Design review of a minibinder against a bacterial 2Fe-2S ferredoxin

The target was a bacterial 2Fe-2S ferredoxin, a small iron-sulfur protein that carries electrons. Its binding site combined an acidic helix bearing exposed hydrophobic side chains with a neighbouring cysteine-rich loop.

Target sequence: MPHIKFLNNGEESCIHADTGSTVMSVATMNNVNGIVAECGGGCSCATCHVYVEGGWFDKLEPAAPEELELLEFLEGVQPNSRLSCQIAMDTELDGLTVSVPPQQG

Starting sequence of the 75-residue binder: SMSVDELEKIVEEMVDEMIEITKRELRAVEERLARGEDDGELERRRKILKRILIELLSFKIEFRKRIEEYRELNQ

In silico complex, binder last:
């Protein structure tokens, strides 16, 4: 069963993620610190934006154009930025590591 | 009656227009803020416009997912 590692403000949470679950759904169901699901799982909440750490970014499918457009309007966007609701877990992503941006939004 | 392809096109065109209008207003507010104009009221307007824009873009992403799900079930 794959795991996701969440890094926030020096804290690390390593959480089981069912294949097919999004990174955001796993974070919200497990109350990961610094991730708040105000929008009920859509892409409009402050917790959608994560940084994909290490070499993991290049292993994800490229962001769709709509995701890229939304990212352009968020604070603190970086080259490794993704929307956590758009990352679906599978067995090849076991150990996927993301961090919470210091500015949500 | 309307096909799913026609519905998808109409909804996306409507949302794209709303997004474009919101982007223009946001840029106008940001340009005024950059010139040092009243940033108390303009800052609140900027935040509201940005939230509206994020909501519209999020809707577009979710709508496309729903259309894809429909197509997979009816392939």
């Amino acid at each position: 069963m794959p795991h996701i590692k969440f890094l926030n403000n020096g804290e690390e949470s390593c959480i089981h993620a069912d294949t097919g679950s999004t990174v955001m759904s796993v974070a919200t169901m497990n109350n990961v610190n610094g991730i708040v699901a105000e929008c009920g799982g859509g892409c409009s909440c402050a917790t959608c934006h994560v940084y994909v750490e290490g070499g993991w970014f290049d292993k994800l499918e490229p962001a769709a154009p709509e995701e890229l457009e939304l990212l352009e309007f968020l604070e603190g966007v970086q080259p490794n930025s993704r929307l956590s609701c758009q990352i679906a877990m599978d067995t090849e992503l076991d150990g996927l590591t993301v961090s919470v941006p210091p500015q949500q939004g | 009656s309307m096909s799913v392809d026609e519905l998808e096109k109409i909804v996306e065109e409507m949302v794209d227009e709303m997004i474009e209008i919101t982007k223009r207003e946001l840029r106008a507010v940001e340009e005024r803020l950059a010139r040092g104009e009243d940033d108390g009221e303009l800052e609140r307007r900027r935040k509201i416009l940005k939230r509206i824009l994020i909501e519209l873009l999020s809707f577009k992403i979710e709508f496309r997912k729903r259309i894809e799900e429909y197509r997979e079930l009816n392939q």

Every structure and binding outcome described here was computed, not measured.

In the starting model, the binder's second helix laid L53, I54 and L57 against a patch formed by target L70, F73 and L74. Binder S58 and I61 met the target loop around C43, and binder K50 reached the target backbone. Binder K23 and R64 formed salt bridges with target E69 and E66, respectively. Each candidate was built from and compared with the current lead, initially this design.

Changing L to F at position 53 and E to D at position 62 gave a predicted loss in binding. Binder L53 had rested on target F73, while binder E62 only grazed the site. The candidate could not be placed reliably, leaving the cause unclear.

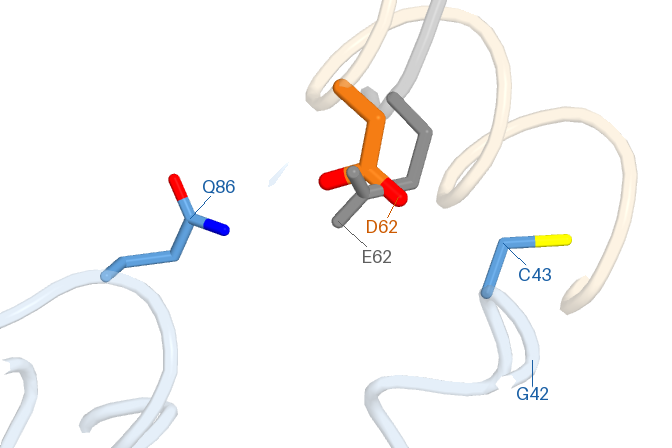
E to D at position 62 near target G42, C43 and Q86, with the old side chain gray, the new one orange and target residues blue. Each close-up shows one of several predicted models, with close polar atoms joined by dashes; the description keeps to bonds found in a majority of the models.

Predicted affinity decreased with L to I at position 26, K to E at position 50, E to Y at position 55 and R to N at position 64. Binder K50 had hydrogen-bonded to the backbone of target F73 and G105. Glutamate cannot donate such bonds, and asparagine cannot form a salt bridge with target E66, but no dependable complex emerged to support either explanation.

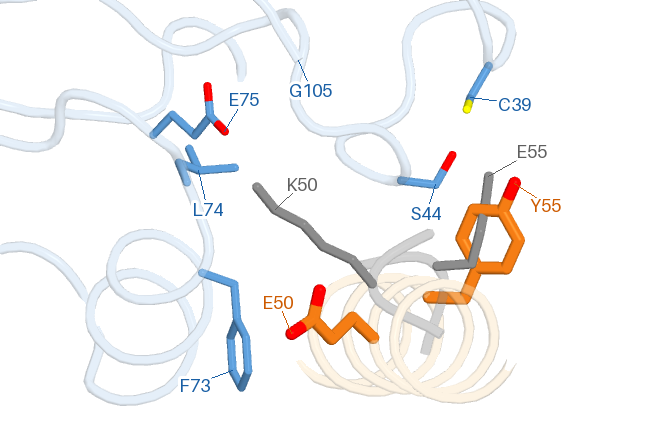
K to E at position 50 and E to Y at position 55, with target S44, F73 and G105.

Predicted binding was essentially unchanged by L to T at position 53, E to M at position 55, S to V at position 58 and K to R at position 65, so the current lead stayed. Threonine still met target F73. Valine traded serine's hydrogen bonds to the backbone of target C43 and S44 for packing against target S44 and L70, suggesting that those bonds were dispensable.

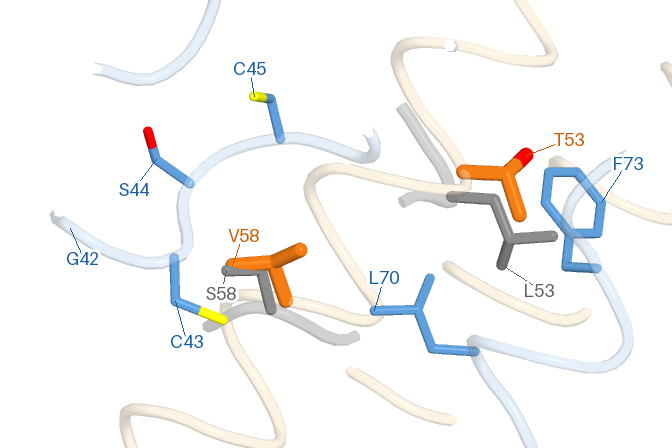
S to V at position 58 and L to T at position 53, with target C43, S44, L70 and F73.

A candidate with L to I at position 53 and L to Q at position 57 was predicted to bind more weakly. Binder L57 had nestled among target E69, L70 and F73. The new arrangement was uncertain, but a polar amide probably suited that largely greasy surface poorly.

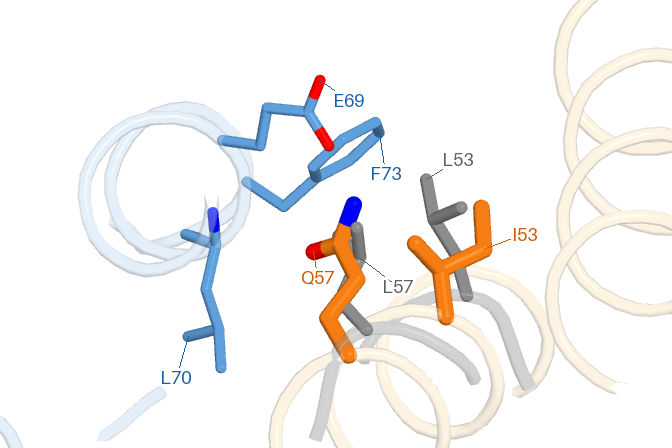
L to Q at position 57 and L to I at position 53, with target E69, L70 and F73.

Combining R to I at position 45, K to R at position 47, L to M at position 56 and L to Q at position 57 reduced predicted binding. No clear binding mode emerged. Of the replaced residues, only L57 had consistently touched the target, again casting suspicion on glutamine.

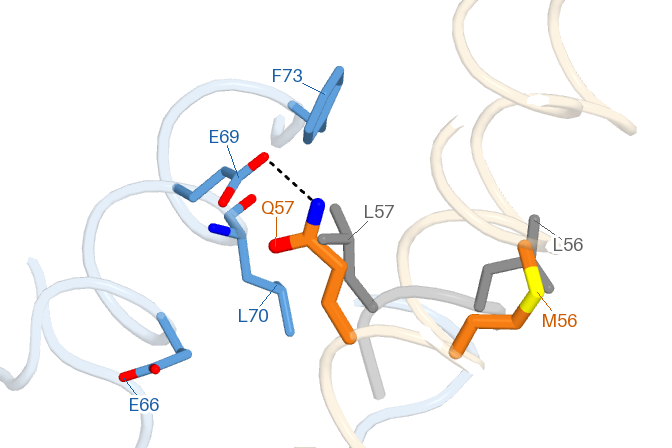
L to Q at position 57 and L to M at position 56, with target E66, E69, L70 and F73.

Replacements of L to A at position 57 and I to D at position 61 brought a large predicted loss. Binder I61 had lain against target C43 and E66. Although the new geometry was unresolved, aspartate may have repelled that glutamate while alanine left a hydrophobic gap.

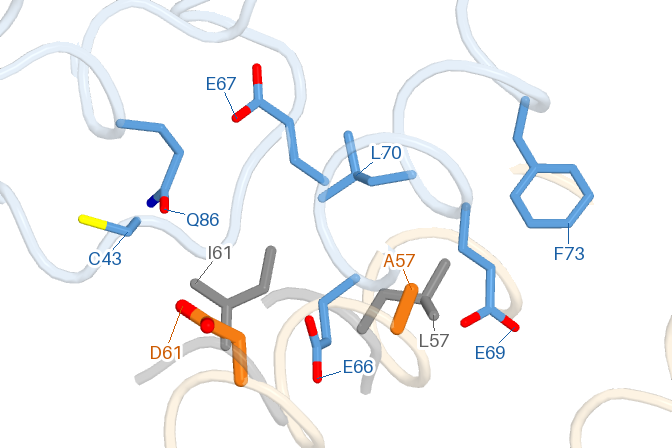
I to D at position 61 and L to A at position 57, with target C43, E66, L70 and F73.

With K to I at position 23 and L to R at position 57, the binder was less likely to bind, by the model. Its position was uncertain, but it presumably lost the salt bridge to target E69 and brought a charge against target L70 and F73.

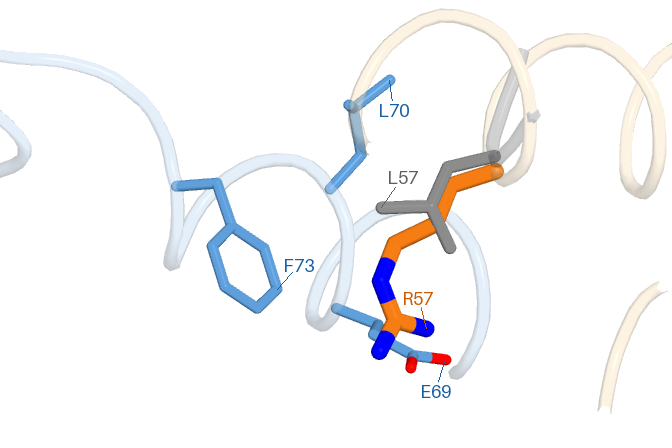
L to R at position 57, superimposed on the current lead's pose, with target E69, L70 and F73.

Changing K to Y at position 50 and K to M at position 60 decreased predicted affinity. The lysines had contacted target F73 and E66, respectively. Removing positive charge beside an acidic surface may have mattered, though the new contacts could not be established.

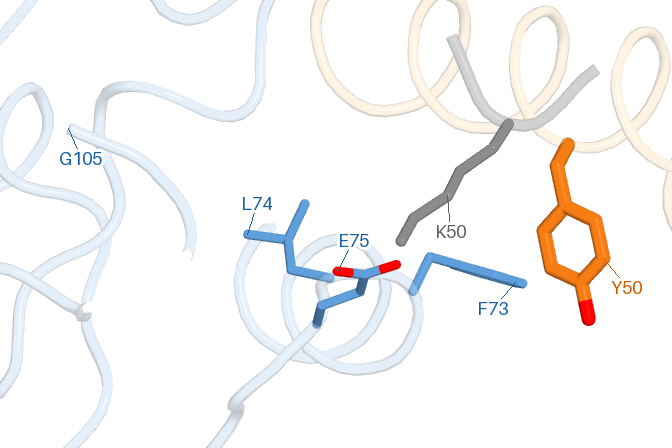
K to Y at position 50, with target F73, L74, E75 and G105.

Predicted binding improved with S to G at position 1, K to R at position 9, I to V at position 54 and S to G at position 58. Positions 1 and 9 made no lasting target contact. Valine kept isoleucine's contacts with target L70 and L74 and added target C45 and F73, while glycine 58 gave up serine's hydrogen bonds and merely brushed the target. The smaller residues may have let the helix settle closer. This candidate became the current lead.

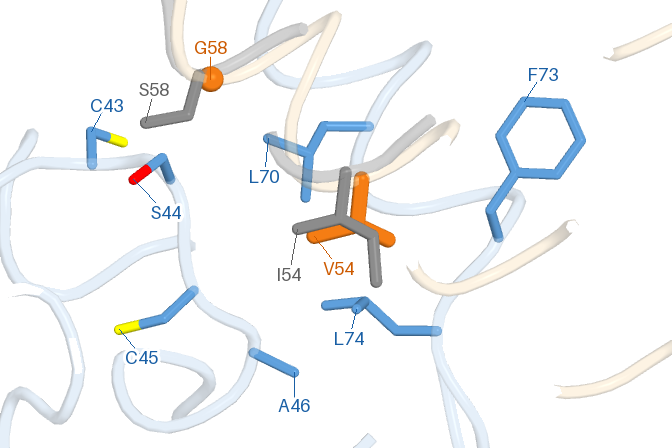
I to V at position 54 and S to G at position 58, with target S44, C45, L70, F73 and L74.

Introducing L to K at position 53 and I to E at position 61 sharply reduced predicted binding. Hydrophobic residues that had met target F73 and E66 both became charged. No trustworthy placement resulted, and repulsion from target E66 was again plausible.

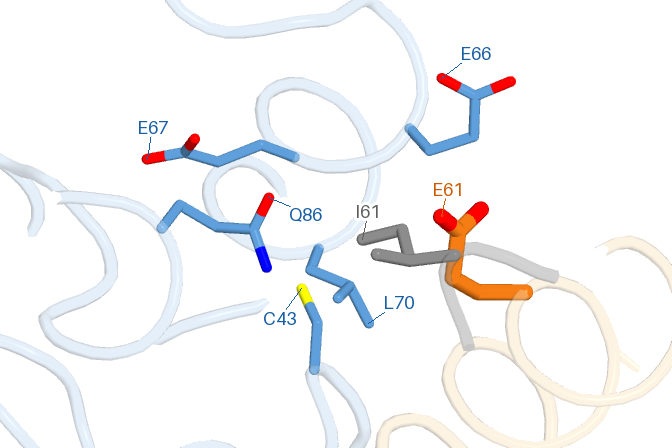
I to E at position 61, with target C43, E66, E67, L70 and Q86.

A large predicted loss followed R to F at position 46, L to E at position 53, L to M at position 57 and F to Y at position 59. Both leucines had covered target F73. Disturbing that cover was a possible cause, but the new interface remained undefined.

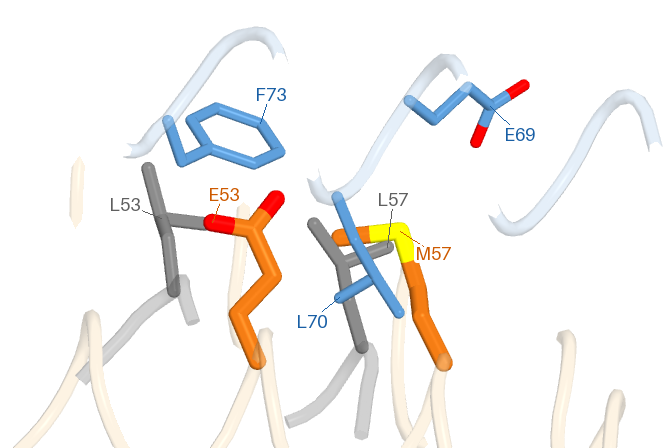
L to M at position 57 and L to E at position 53, with target E69, L70 and F73.

The candidate with I to V at position 19 and R to M at position 64 was predicted to bind more tightly. Valine gained a glancing contact with target E69. Methionine stayed against target E66 without arginine's salt bridge, suggesting that packing sufficed there, although the contacts did not clearly explain the gain. Both replacements entered the current lead.

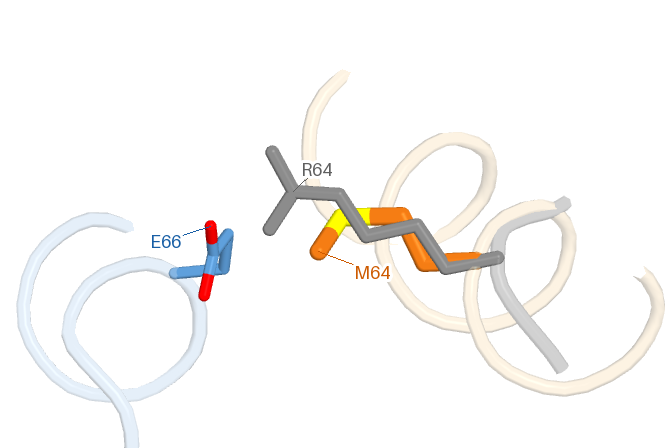
R to M at position 64, with target E66.

Together, E to A at position 13, E to S at position 43, E to A at position 62 and M to L at position 64 left predicted affinity about level, and none was kept. Leucine preserved the contact with target E66. Binder positions 61 and 62 lost contact with target C43, including a backbone hydrogen bond from position 62, and binder E12 approached the like-charged target E66, all without evident net cost.

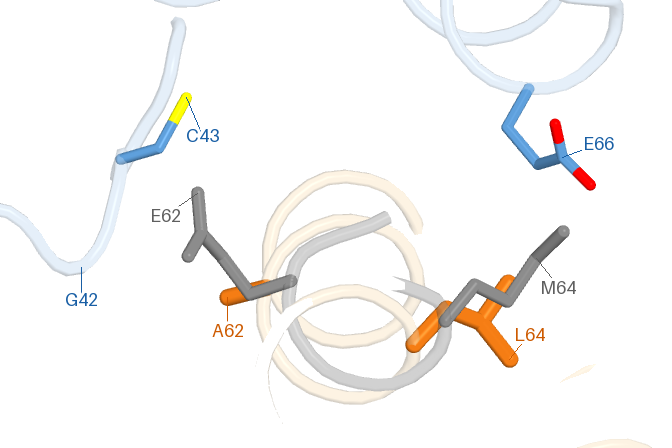
E to A at position 62 and M to L at position 64, with target G42, C43 and E66.

Predicted affinity fell steeply with K to S at position 23, R to Y at position 46, R to Y at position 51 and E to D at position 55. Binder K23 and R51 had formed salt bridges with target E69 and E38, respectively. Their removal probably contributed, though the model found no convincing complex.

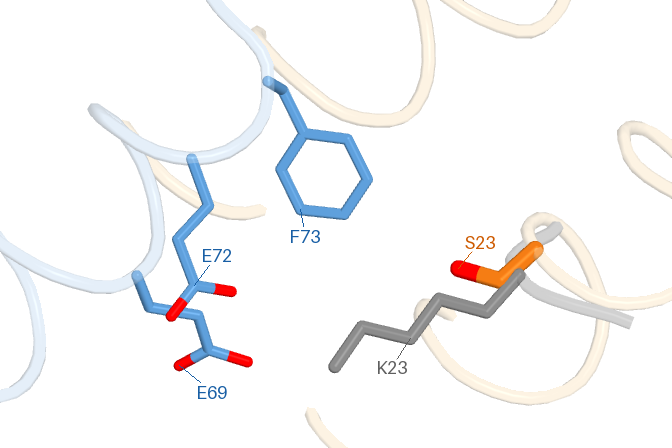
K to S at position 23, with target E69, E72 and F73.

With V to L at position 54 and I to Y at position 61, the candidate was predicted to bind far more weakly. Valine had fitted among target C45, L70, F73 and L74, and isoleucine against target C43 and E66. The new fit was undetermined, but the larger side chains may have crowded these spots.

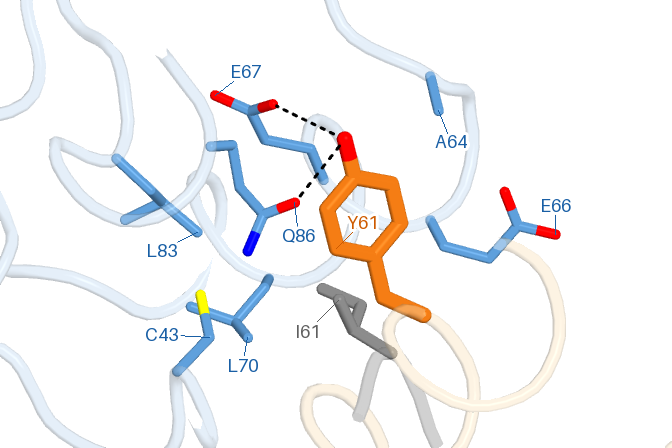
I to Y at position 61, with target C43, E66, L70, L83 and Q86.

Changing K to Q at position 23, F to T at position 59, I to N at position 61 and M to Y at position 64 greatly reduced predicted binding. The salt bridge to target E69 and the packing around target C43 and E66 were all at stake. Without a reliable structure, their contributions remained unclear.

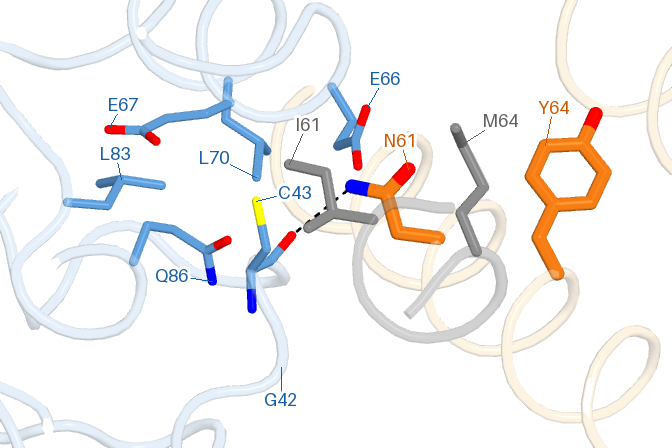
I to N at position 61 and M to Y at position 64, with target C43, E66, L70 and Q86.

Replacements of T to R at position 22 and K to D at position 65 produced a predicted gain. Neither position had held a steady target contact, and arginine still made none. Aspartate hydrogen-bonded to target Q86, and binder I61 gained packing against target L70 and Q86, while binder E62 loosened from target G42. Better anchoring of this end of the helix was a plausible reason. Both replacements joined the current lead.

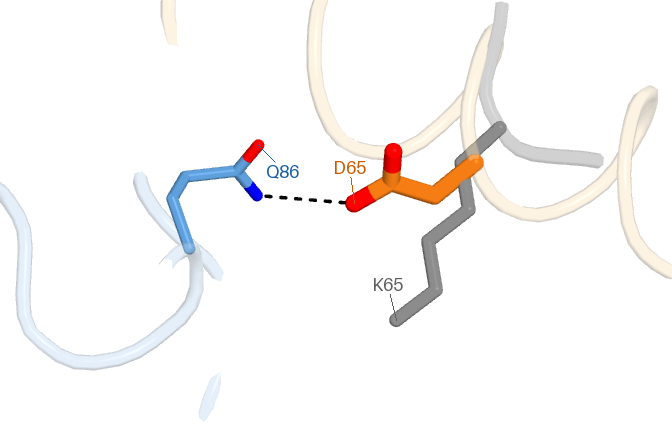
K to D at position 65, with target Q86.

The combination of L to H at position 57, G to L at position 58, E to H at position 62 and D to H at position 65 gave a large predicted loss. Binder H57 kept leucine's partners and hydrogen-bonded to target E66, which also gained a salt bridge from binder K60. However, the hydrogen bond to target Q86 vanished, and binder I61 lost target C43, L70 and Q86. Binder L58, now against target C45 and L70, may have propped the helix away.

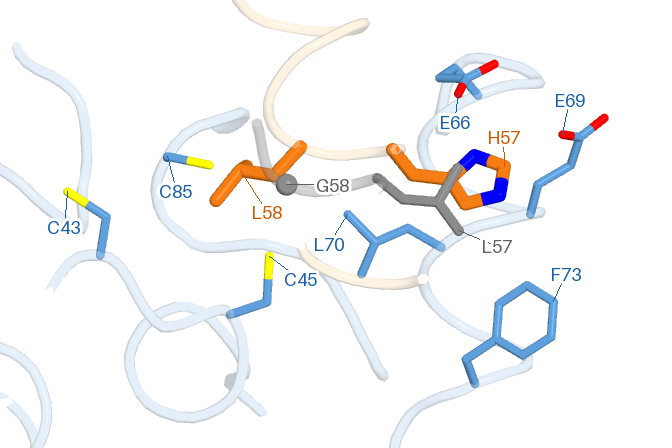
L to H at position 57 and G to L at position 58, with target C45, E66, L70 and F73.

The best design overall was therefore the candidate that introduced binder R22 and D65, retaining G1, R9, V19, V54, G58 and M64. It was predicted to bind far more tightly than the starting design, with a confidently modelled interface.

Final sequence: GMSVDELERIVEEMVDEMVEIRKRELRAVEERLARGEDDGELERRRKILKRILVELLGFKIEFMDRIEEYRELNQ

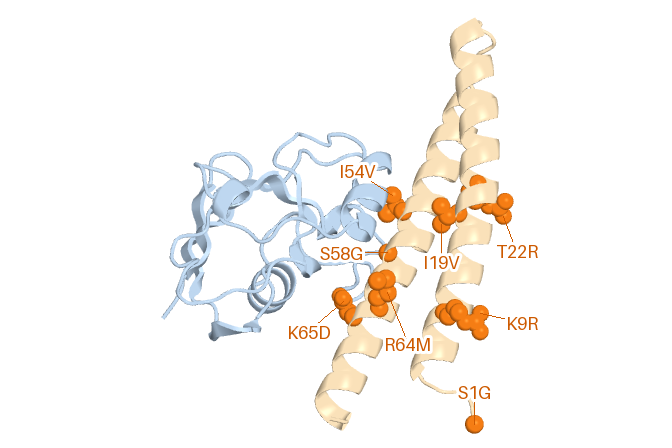
The final complex, with the target pale blue, the binder pale orange and side chains that differ from the start as orange spheres.

The predictions favored a compact hydrophobic face, with binder V54, L57 and I61 covering target L70, F73, L74 and the cysteine loop, and binder L26 and L53 flanking target F73. Binder position 58 did best as glycine, although valine appeared tolerated. Around this core, they favored binder K23 paired with target E69, binder D65 hydrogen-bonded to target Q86, and binder K60 and M64 lying against target E66, with leucine an apparent alternative at position 64.

The predictions disfavored candidates that replaced binder L57 or K23, placed a charge at position 53, put acidic, polar or aromatic residues at position 61, or used leucine at position 54 or 58. Because every candidate carried several replacements, these preferences were inferred from combinations, and the recurring patterns at binder positions 57 and 61 were the best supported.